Researcher: The target is a Rap1a immunity protein domain-containing protein from Sinorhizobium sp. GL28, with this sequence: MKSIILAASMLTTLPSISLAEFIDGNEIYKRCEGPNAVSVATYAMGVADTYDLLVRYEKTTPFFCIPLQVSARQLKDVMCRYLREHPENRQQGAAGLGAVAFREAWPCS

The binder is a nanobody, and it starts as: EVQLQASGGGLVQAGGSLRLSCAASRSLSSLLITGWYRQAPGKQRELVASIFVDGGTHYPDSVKGRFAISRDNAENTVYLQMNSLKPEDTAVYYCNTLTFSLMEFWGQGTQVTVSS

Predicted starting complex, target first:
Amino acid sequence: MKSIILAASMLTTLPSISLAEFIDGNEIYKRCEGPNAVSVATYAMGVADTYDLLVRYEKTTPFFCIPLQVSARQLKDVMCRYLREHPENRQQGAAGLGAVAFREAWPCS
Amino acid sequence: EVQLQASGGGLVQAGGSLRLSCAASRSLSSLLITGWYRQAPGKQRELVASIFVDGGTHYPDSVKGRFAISRDNAENTVYLQMNSLKPEDTAVYYCNTLTFSLMEFWGQGTQVTVSS
């Protein structure tokens, strides 16, 4: 004899799916200035390798053209210099910032 | 999350022109690469144009000289101008973007049909 159907519409606010940016330019720049600078070189190598794979699979013109003899230390120095000189971009994802830094340093002809 | 809205498709005679638009849900300066792909029935999706955040563009040989990609940063919109259209340009056209975190987002397709 009792059916109180109060459908409370729970507007479940689903959590916004944040764009999962693993690391941004602020974090990399902090490492550039501290004792963890070797981790920036490792990260920069990963960025370069990932863009090389994208070029191969998409068969597009490469974003940047790193010479064969460039060392991981040079990749770090280029990325850290870009971040130092462009504080206005540090909030962006570090992978894209690495690509822009490498393109600035080593444009393709 | 990036939302892309493609528009401007339609039916056009061979030799004609169309302009496609891709409106982005956030500033184009926050997108690393934005581009246009097409897919004809029974074929793999293929790149037809891209524009980098620095304004650099790229085209495959099949459309070079006939298609031009451009952008309007104030309107967060990327355009594809398609000239000298051929029946083999008939496809569903998609815009896509790659963010600075290497995440890819796609718009809905817009149909382009080129009649002989």
């Amino acid at each position: 004899m009792k059916s109180i159907i109060l459908a409370a519409s729970m507007l479940t606010t689903l959590p916004s799916i944040s764009l999962a940016e693993f690391i941004d330019g602020n974090e990399i720049y902090k490492r550039c200035e501290g004792p963890n600078a070797v981790s920036v070189a490792t990260y920069a190598m990963g960025v370069a390798d990932t863009y090389d794979l994208l070029v191969r699979y998409e068969k597009t013109t490469p974003f940047f053209c790193i010479p064969l003899q460039v060392s991981a230390r040079q990749l770090k120095d280029v990325m850290c210099r870009y971040l130092r000189e462009h504080p206005e971009n540090r909030q962006q994802g570090a992978a894209g910032l690495g690509a822009v830094a490498f393109r600035e340093a080593w444009p393709c002809s | 999350e990036v939302q892309l809205q493609a528009s401007g498709g339609g039916l056009v005679q061979a030799g004609g022109s169309l302009r496609l638009s891709c409106a982005a849900s956030r500033s184009l300066s926050s997108l690393l690469i934005t581009g246009w792909y097409r897919q004809a029935p029974g074929k793999q999706r293929e790149l037809v144009a891209s524009i980098f955040v620095d304004g650099g563009t790229h085209y495959p040989d099949s459309v070079k000289g006939r298609f031009a990609i451009s952008r309007d940063n104030a309107e967060n919109t990327v355009y594809l101008q398609m000239n000298s259209l051929k029946p083999e340009d008939t496809a569903v056209y998609y815009c896509n973007t790659l963010t600075f975190s290497l995440m890819e987002f796609w718009g809905q397709g817009t149909q382009v049909t080129v009649s002989s």

Modeller: All the structures and outcomes here are computed predictions, and none has been tested experimentally.

Researcher: Is changing the binder's histidine 58 to lysine, in CDR2, likely to strengthen binding?

Modeller: Yes, likely. The starting nanobody has no reliable placement on the target, whereas this mutant settles with Lys58 against the target's Thr61. The long, flexible side chain may fit that loop more easily than a ring. This becomes the running best.

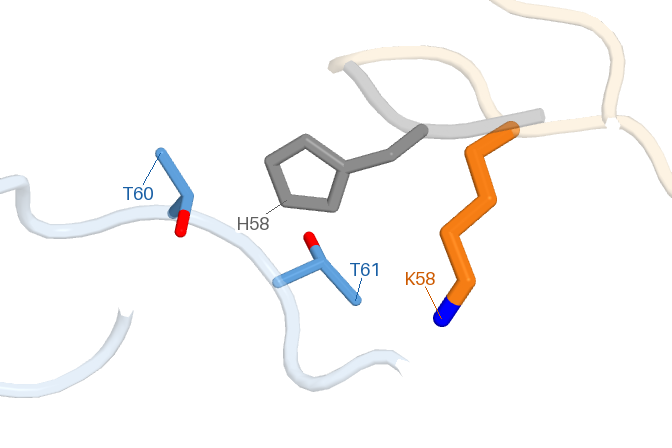
Histidine 58 to lysine, with the old side chain in gray, the new one in orange and the target's Thr60 and Thr61 in blue. Only one of the repeated predictions is pictured each time, with dashes for its possible hydrogen bonds; some don't hold up in repeat predictions, and the text doesn't count them.

Researcher: Consider serine 29 to tyrosine, in CDR1. Does it raise, lower or preserve binding?

Modeller: It lowers predicted binding sharply. Ser29 only grazes the target's Gln92, and with tyrosine the complex becomes uncertain. So small a contact explains little, though the loop may not accommodate a bulky ring.

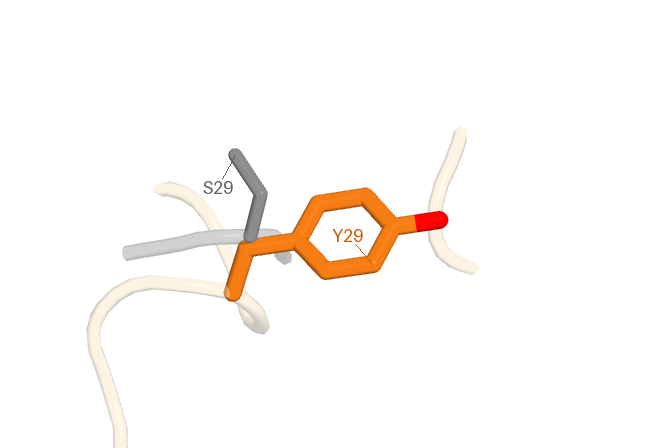
Serine 29 to tyrosine, with no target residue close enough to draw.

Researcher: What does phenylalanine 100 to threonine, in CDR3, do to affinity?

Modeller: It is predicted to lower it greatly. Phe100 lies against the target's Gln92, Gly96, Leu97 and Val100, and shares a backbone hydrogen bond with Gly96. The mutant finds no dependable position, probably because threonine is too small to cover that largely nonpolar patch.

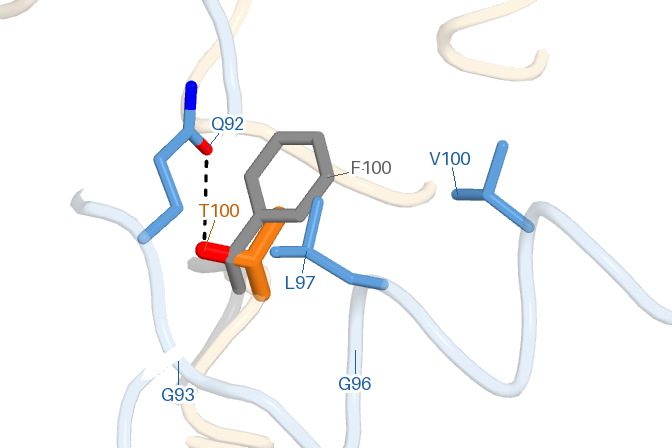
Phenylalanine 100 to threonine, beside the target's Gln92, Gly96, Leu97 and Val100.

Researcher: Good or bad for binding: phenylalanine 100 to proline?

Modeller: Very bad, by prediction. Again no convincing complex forms. Proline removes the aromatic ring and also the backbone NH, which may disturb the pairing with the target's Gly96.

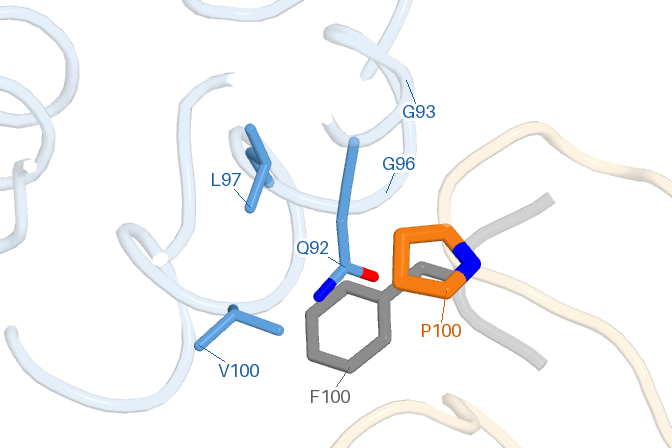
Phenylalanine 100 to proline, beside the target's Gln92, Gly96, Leu97 and Val100.

Researcher: Are serine 30 to glutamine in CDR1 and phenylalanine 52 to leucine in CDR2 together likely to strengthen binding?

Modeller: No, they probably weaken it greatly. Ser30 just brushes the target's Gln92, while Phe52 rests on its Phe63 and Arg103, and the mutant has no clear placement. Losing a ring suited to aromatic and arginine neighbours is a plausible cause, but the two edits cannot be separated.

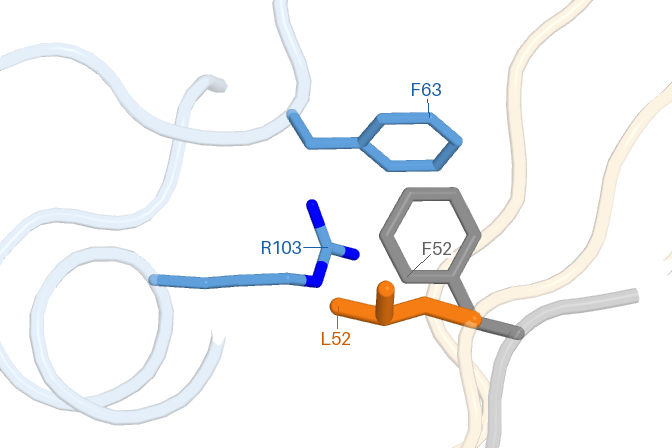
Phenylalanine 52 to leucine, with the target's Phe63 and Arg103.

Researcher: Consider glutamate 104 to proline, in CDR3. Does binding rise, fall or hold?

Modeller: Predicted binding rises greatly. Neither residue keeps a steady contact with the target, but contacts appear elsewhere: the binder's Leu32 meets the target's Ala99, Ser50 meets its Phe63, and framework Tyr37 hydrogen-bonds to its Glu58. Proline may hold CDR3 in a useful shape, or removing the charge may help. The running best now carries Lys58 and Pro104.

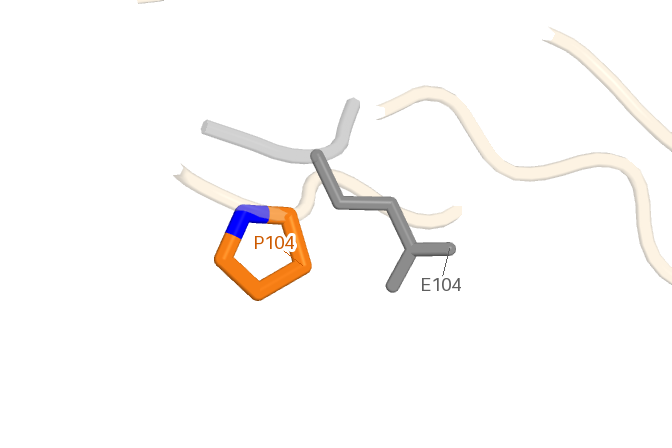
Glutamate 104 to proline, with no target residue close enough to draw.

Researcher: On that background, what does serine 29 to tyrosine do to affinity?

Modeller: It lowers modelled affinity steeply. Ser29 now makes a backbone hydrogen bond to the target's Gln92, which Tyr29 hardly reaches. The larger residue may displace the loop.

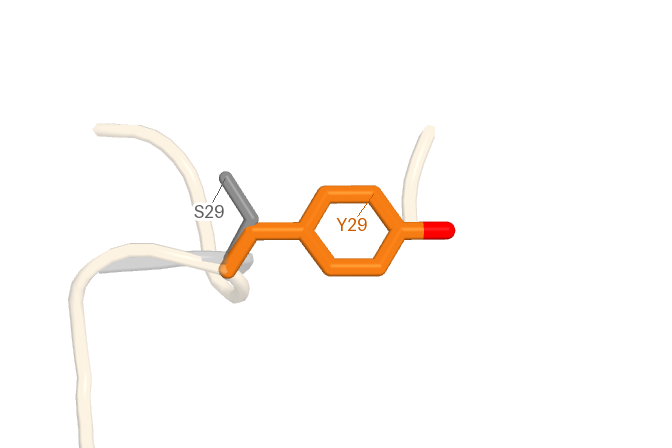
Serine 29 to tyrosine, with no target residue near enough to show.

Researcher: Good or bad for binding: aspartate 54 to glutamate, in CDR2?

Modeller: It is predicted to be very bad. Asp54 forms a salt bridge with the target's Arg103, whereas Glu54 merely skims its Tyr82 and Val100. The binder also loses the contacts from Leu32, Tyr37 and Leu47 to the target's Ala99, Glu58 and Thr60, respectively. With the charge unchanged, the extra length seems to be the problem.

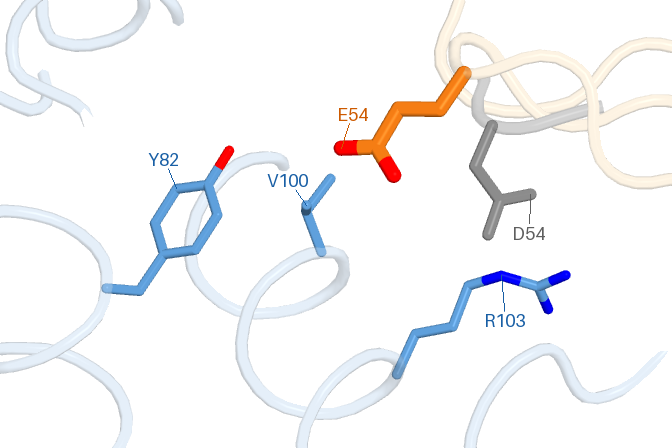
Aspartate 54 to glutamate, with the target's Tyr82, Val100 and Arg103.

Researcher: Is serine 30 to leucine, paired with serine 50 to tryptophan in CDR2, likely to strengthen binding?

Modeller: No, the pair probably weakens it severely. Ser30 has only a glancing contact with the target's Gln92, and Ser50 sits against its Phe63. The mutant cannot be placed reliably. Tryptophan may crowd the interface, though either edit could be responsible.

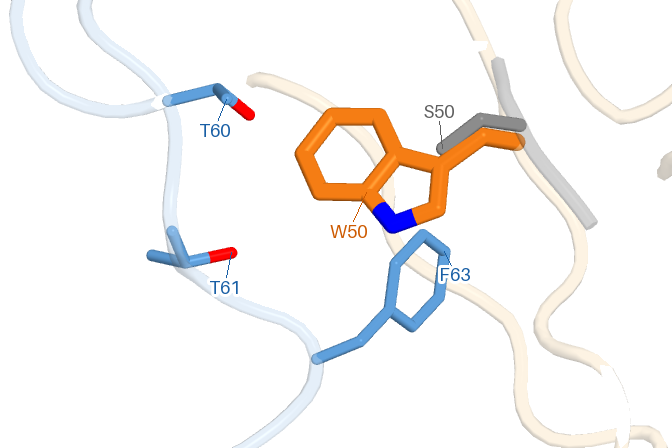
Serine 50 to tryptophan, laid onto the earlier design's pose, with the target's Thr60, Thr61 and Phe63.

Researcher: Consider phenylalanine 100 to histidine. Does it raise, lower or preserve binding?

Modeller: It lowers predicted binding. His100 keeps the backbone bond to the target's Gly96 and adds a hydrogen bond to its Gln92, but loses touch with its Val100. The binder's Leu102 also leaves the target's Thr50. The polar gain apparently does not repay the lost packing.

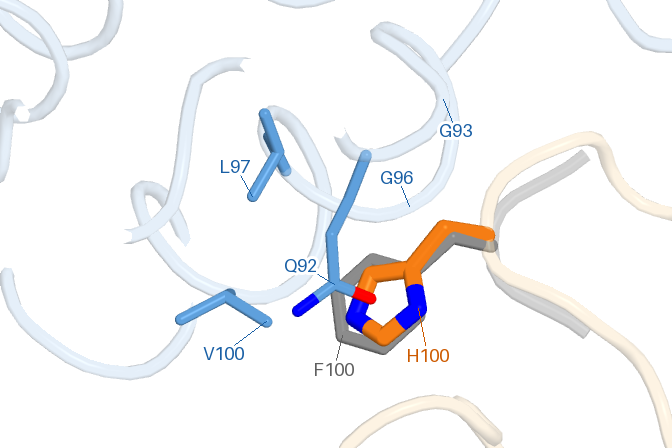
Phenylalanine 100 to histidine, beside the target's Gln92, Gly96, Leu97 and Val100.

Researcher: What does glycine 56 to aspartate, in CDR2, do to affinity?

Modeller: It is expected to lower it. Gly56 scarcely meets the target's Phe63 and Arg103, while Asp56 lies against both and forms a salt bridge with the arginine. Those gains do not explain the result. Perhaps the loop needs glycine's flexibility, or the binder's nearby Asp54 repels a second acid.

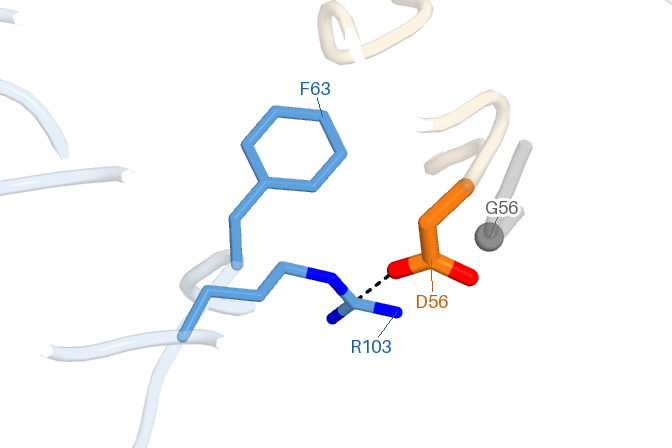
Glycine 56 to aspartate, with the target's Phe63 and Arg103.

Researcher: Good or bad for binding: isoleucine 51 to methionine in CDR2, with serine 101 to asparagine in CDR3?

Modeller: Good, by prediction. Binder residue 51 only grazes the target's Phe63 either way. Ser101 contacts the target's Glu21, whereas Asn101 rests on its Phe22, perhaps because a flat amide suits an aromatic ring. Neither edit can take the credit alone, and both join the running best.

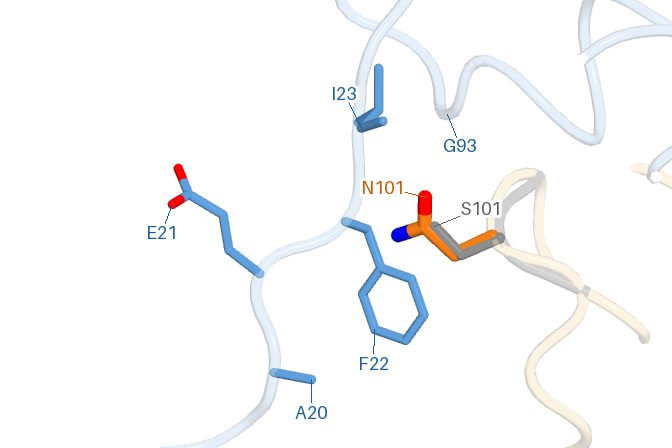
Serine 101 to asparagine, near the target's Glu21, Phe22 and Ile23.

Researcher: Is returning lysine 58 to histidine, along with asparagine 101 to glycine, likely to strengthen binding?

Modeller: No, it probably weakens it greatly. The binder shifts, and its residue 58 trades the target's Phe63 for packing and a hydrogen bond at Thr61. Gly101 gives up the target's Phe22 for faint contacts nearby, and the binder's Met103 moves from Phe22 to Ala20. Its Leu32 and Ser50 also lose the target's Ala99 and Phe63. Looser packing on both target rings may be the cause, but the edits' shares are unknown.

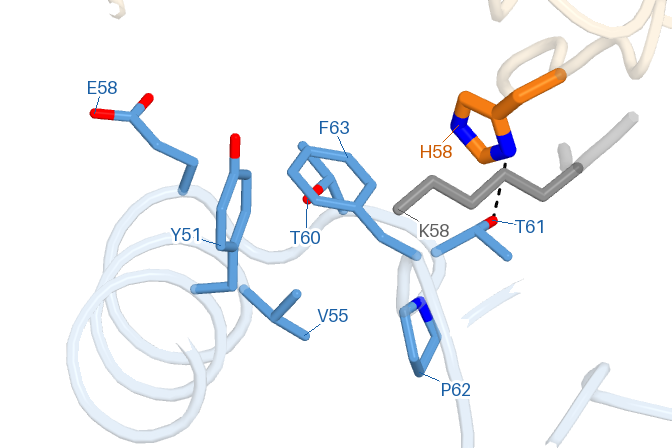
Lysine 58 to histidine, with target residues including Thr60, Thr61, Pro62 and Phe63.

Researcher: Consider phenylalanine 100 to tryptophan. Does binding rise, fall or hold?

Modeller: Predicted binding falls. Trp100 retains the backbone bond and most of the packing, but loses the target's Gly93. The binder's Lys58 gains the target's Thr61, while Leu32 loses its partner, Ala99. The larger ring may nudge the interface out of its closer fit.

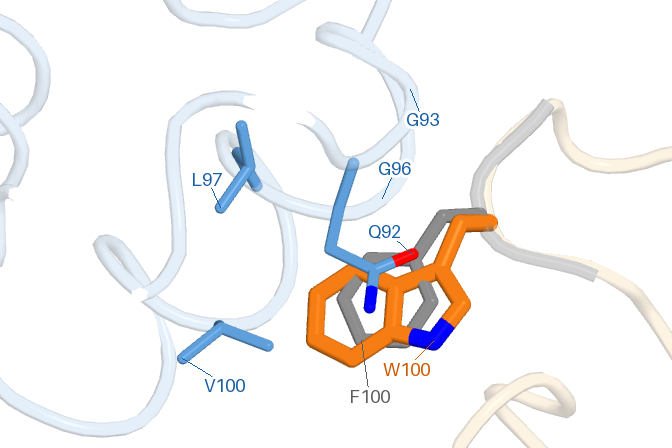
Phenylalanine 100 to tryptophan, beside the target's Gln92, Gly93, Gly96, Leu97 and Val100.

Researcher: What does asparagine 101 to aspartate do to affinity?

Modeller: Nothing meaningful; predicted affinity holds steady. Both side chains lie against the target's Phe22, suggesting that shape matters more than charge here. The running best keeps Asn101.

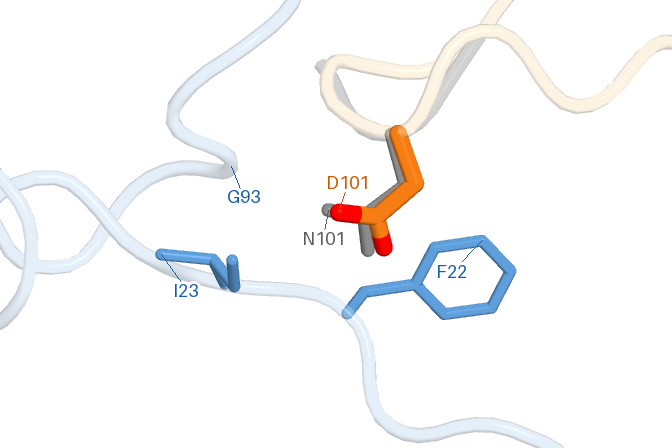
Asparagine 101 to aspartate, with the target's Phe22, Ile23 and Gly93.

Researcher: Good or bad for binding: aspartate 54 to asparagine?

Modeller: Very bad, in the prediction. The salt bridge to the target's Arg103 gives way to a hydrogen bond. The binder's Ser50 loses the target's Phe63, although Lys58 picks up its Thr61. Taken with the glutamate mutant, this suggests that the position needs both aspartate's charge and its length.

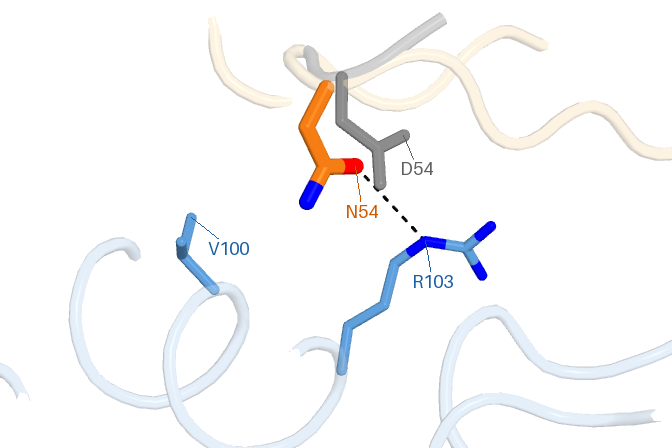
Aspartate 54 to asparagine, with the target's Val100 and Arg103.

Researcher: Which design is best overall?

Modeller: The one combining isoleucine 51 to methionine, histidine 58 to lysine, serine 101 to asparagine and glutamate 104 to proline. It has a confidently modelled interface and is predicted to bind far better than the start. Its sequence is: EVQLQASGGGLVQAGGSLRLSCAASRSLSSLLITGWYRQAPGKQRELVASMFVDGGTKYPDSVKGRFAISRDNAENTVYLQMNSLKPEDTAVYYCNTLTFNLMPFWGQGTQVTVSS

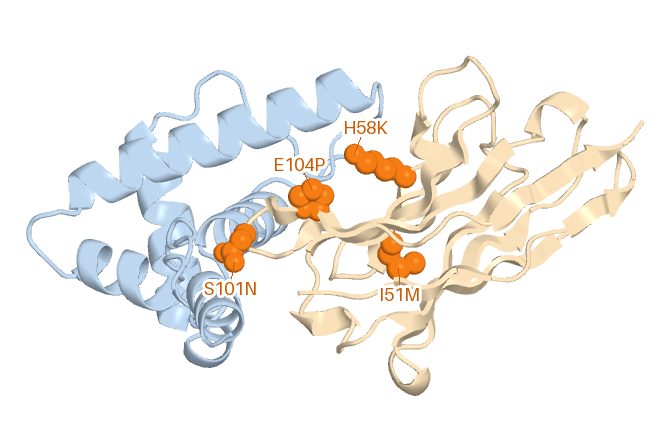
The whole final complex, with the target in pale blue, the binder in pale orange and side chains that differ from the start as orange spheres.

Researcher: What does this target want from a binder?

Modeller: The predictions favor phenylalanine at binder position 100, covering the target's helix around Gly96, Leu97 and Val100, and aspartate at 54, paired with the target's Arg103. The target's Phe63 is met by the binder's Ile33, small Ser50, aromatic Phe52 and long Lys58. Its Phe22 takes Met103 and either asparagine or aspartate at 101. The binder's Leu32, Leu47, Leu98 and Leu102 add nonpolar packing, and Tyr37 hydrogen-bonds to the target's Glu58.

The predictions also favor proline at 104, despite its lack of steady contact, and keeping Ser29 and Gly56. They disfavor smaller, more polar or bulkier replacements at 100, a longer or neutral residue at 54, tyrosine at 29, and aspartate at 56, even though it adds a salt bridge.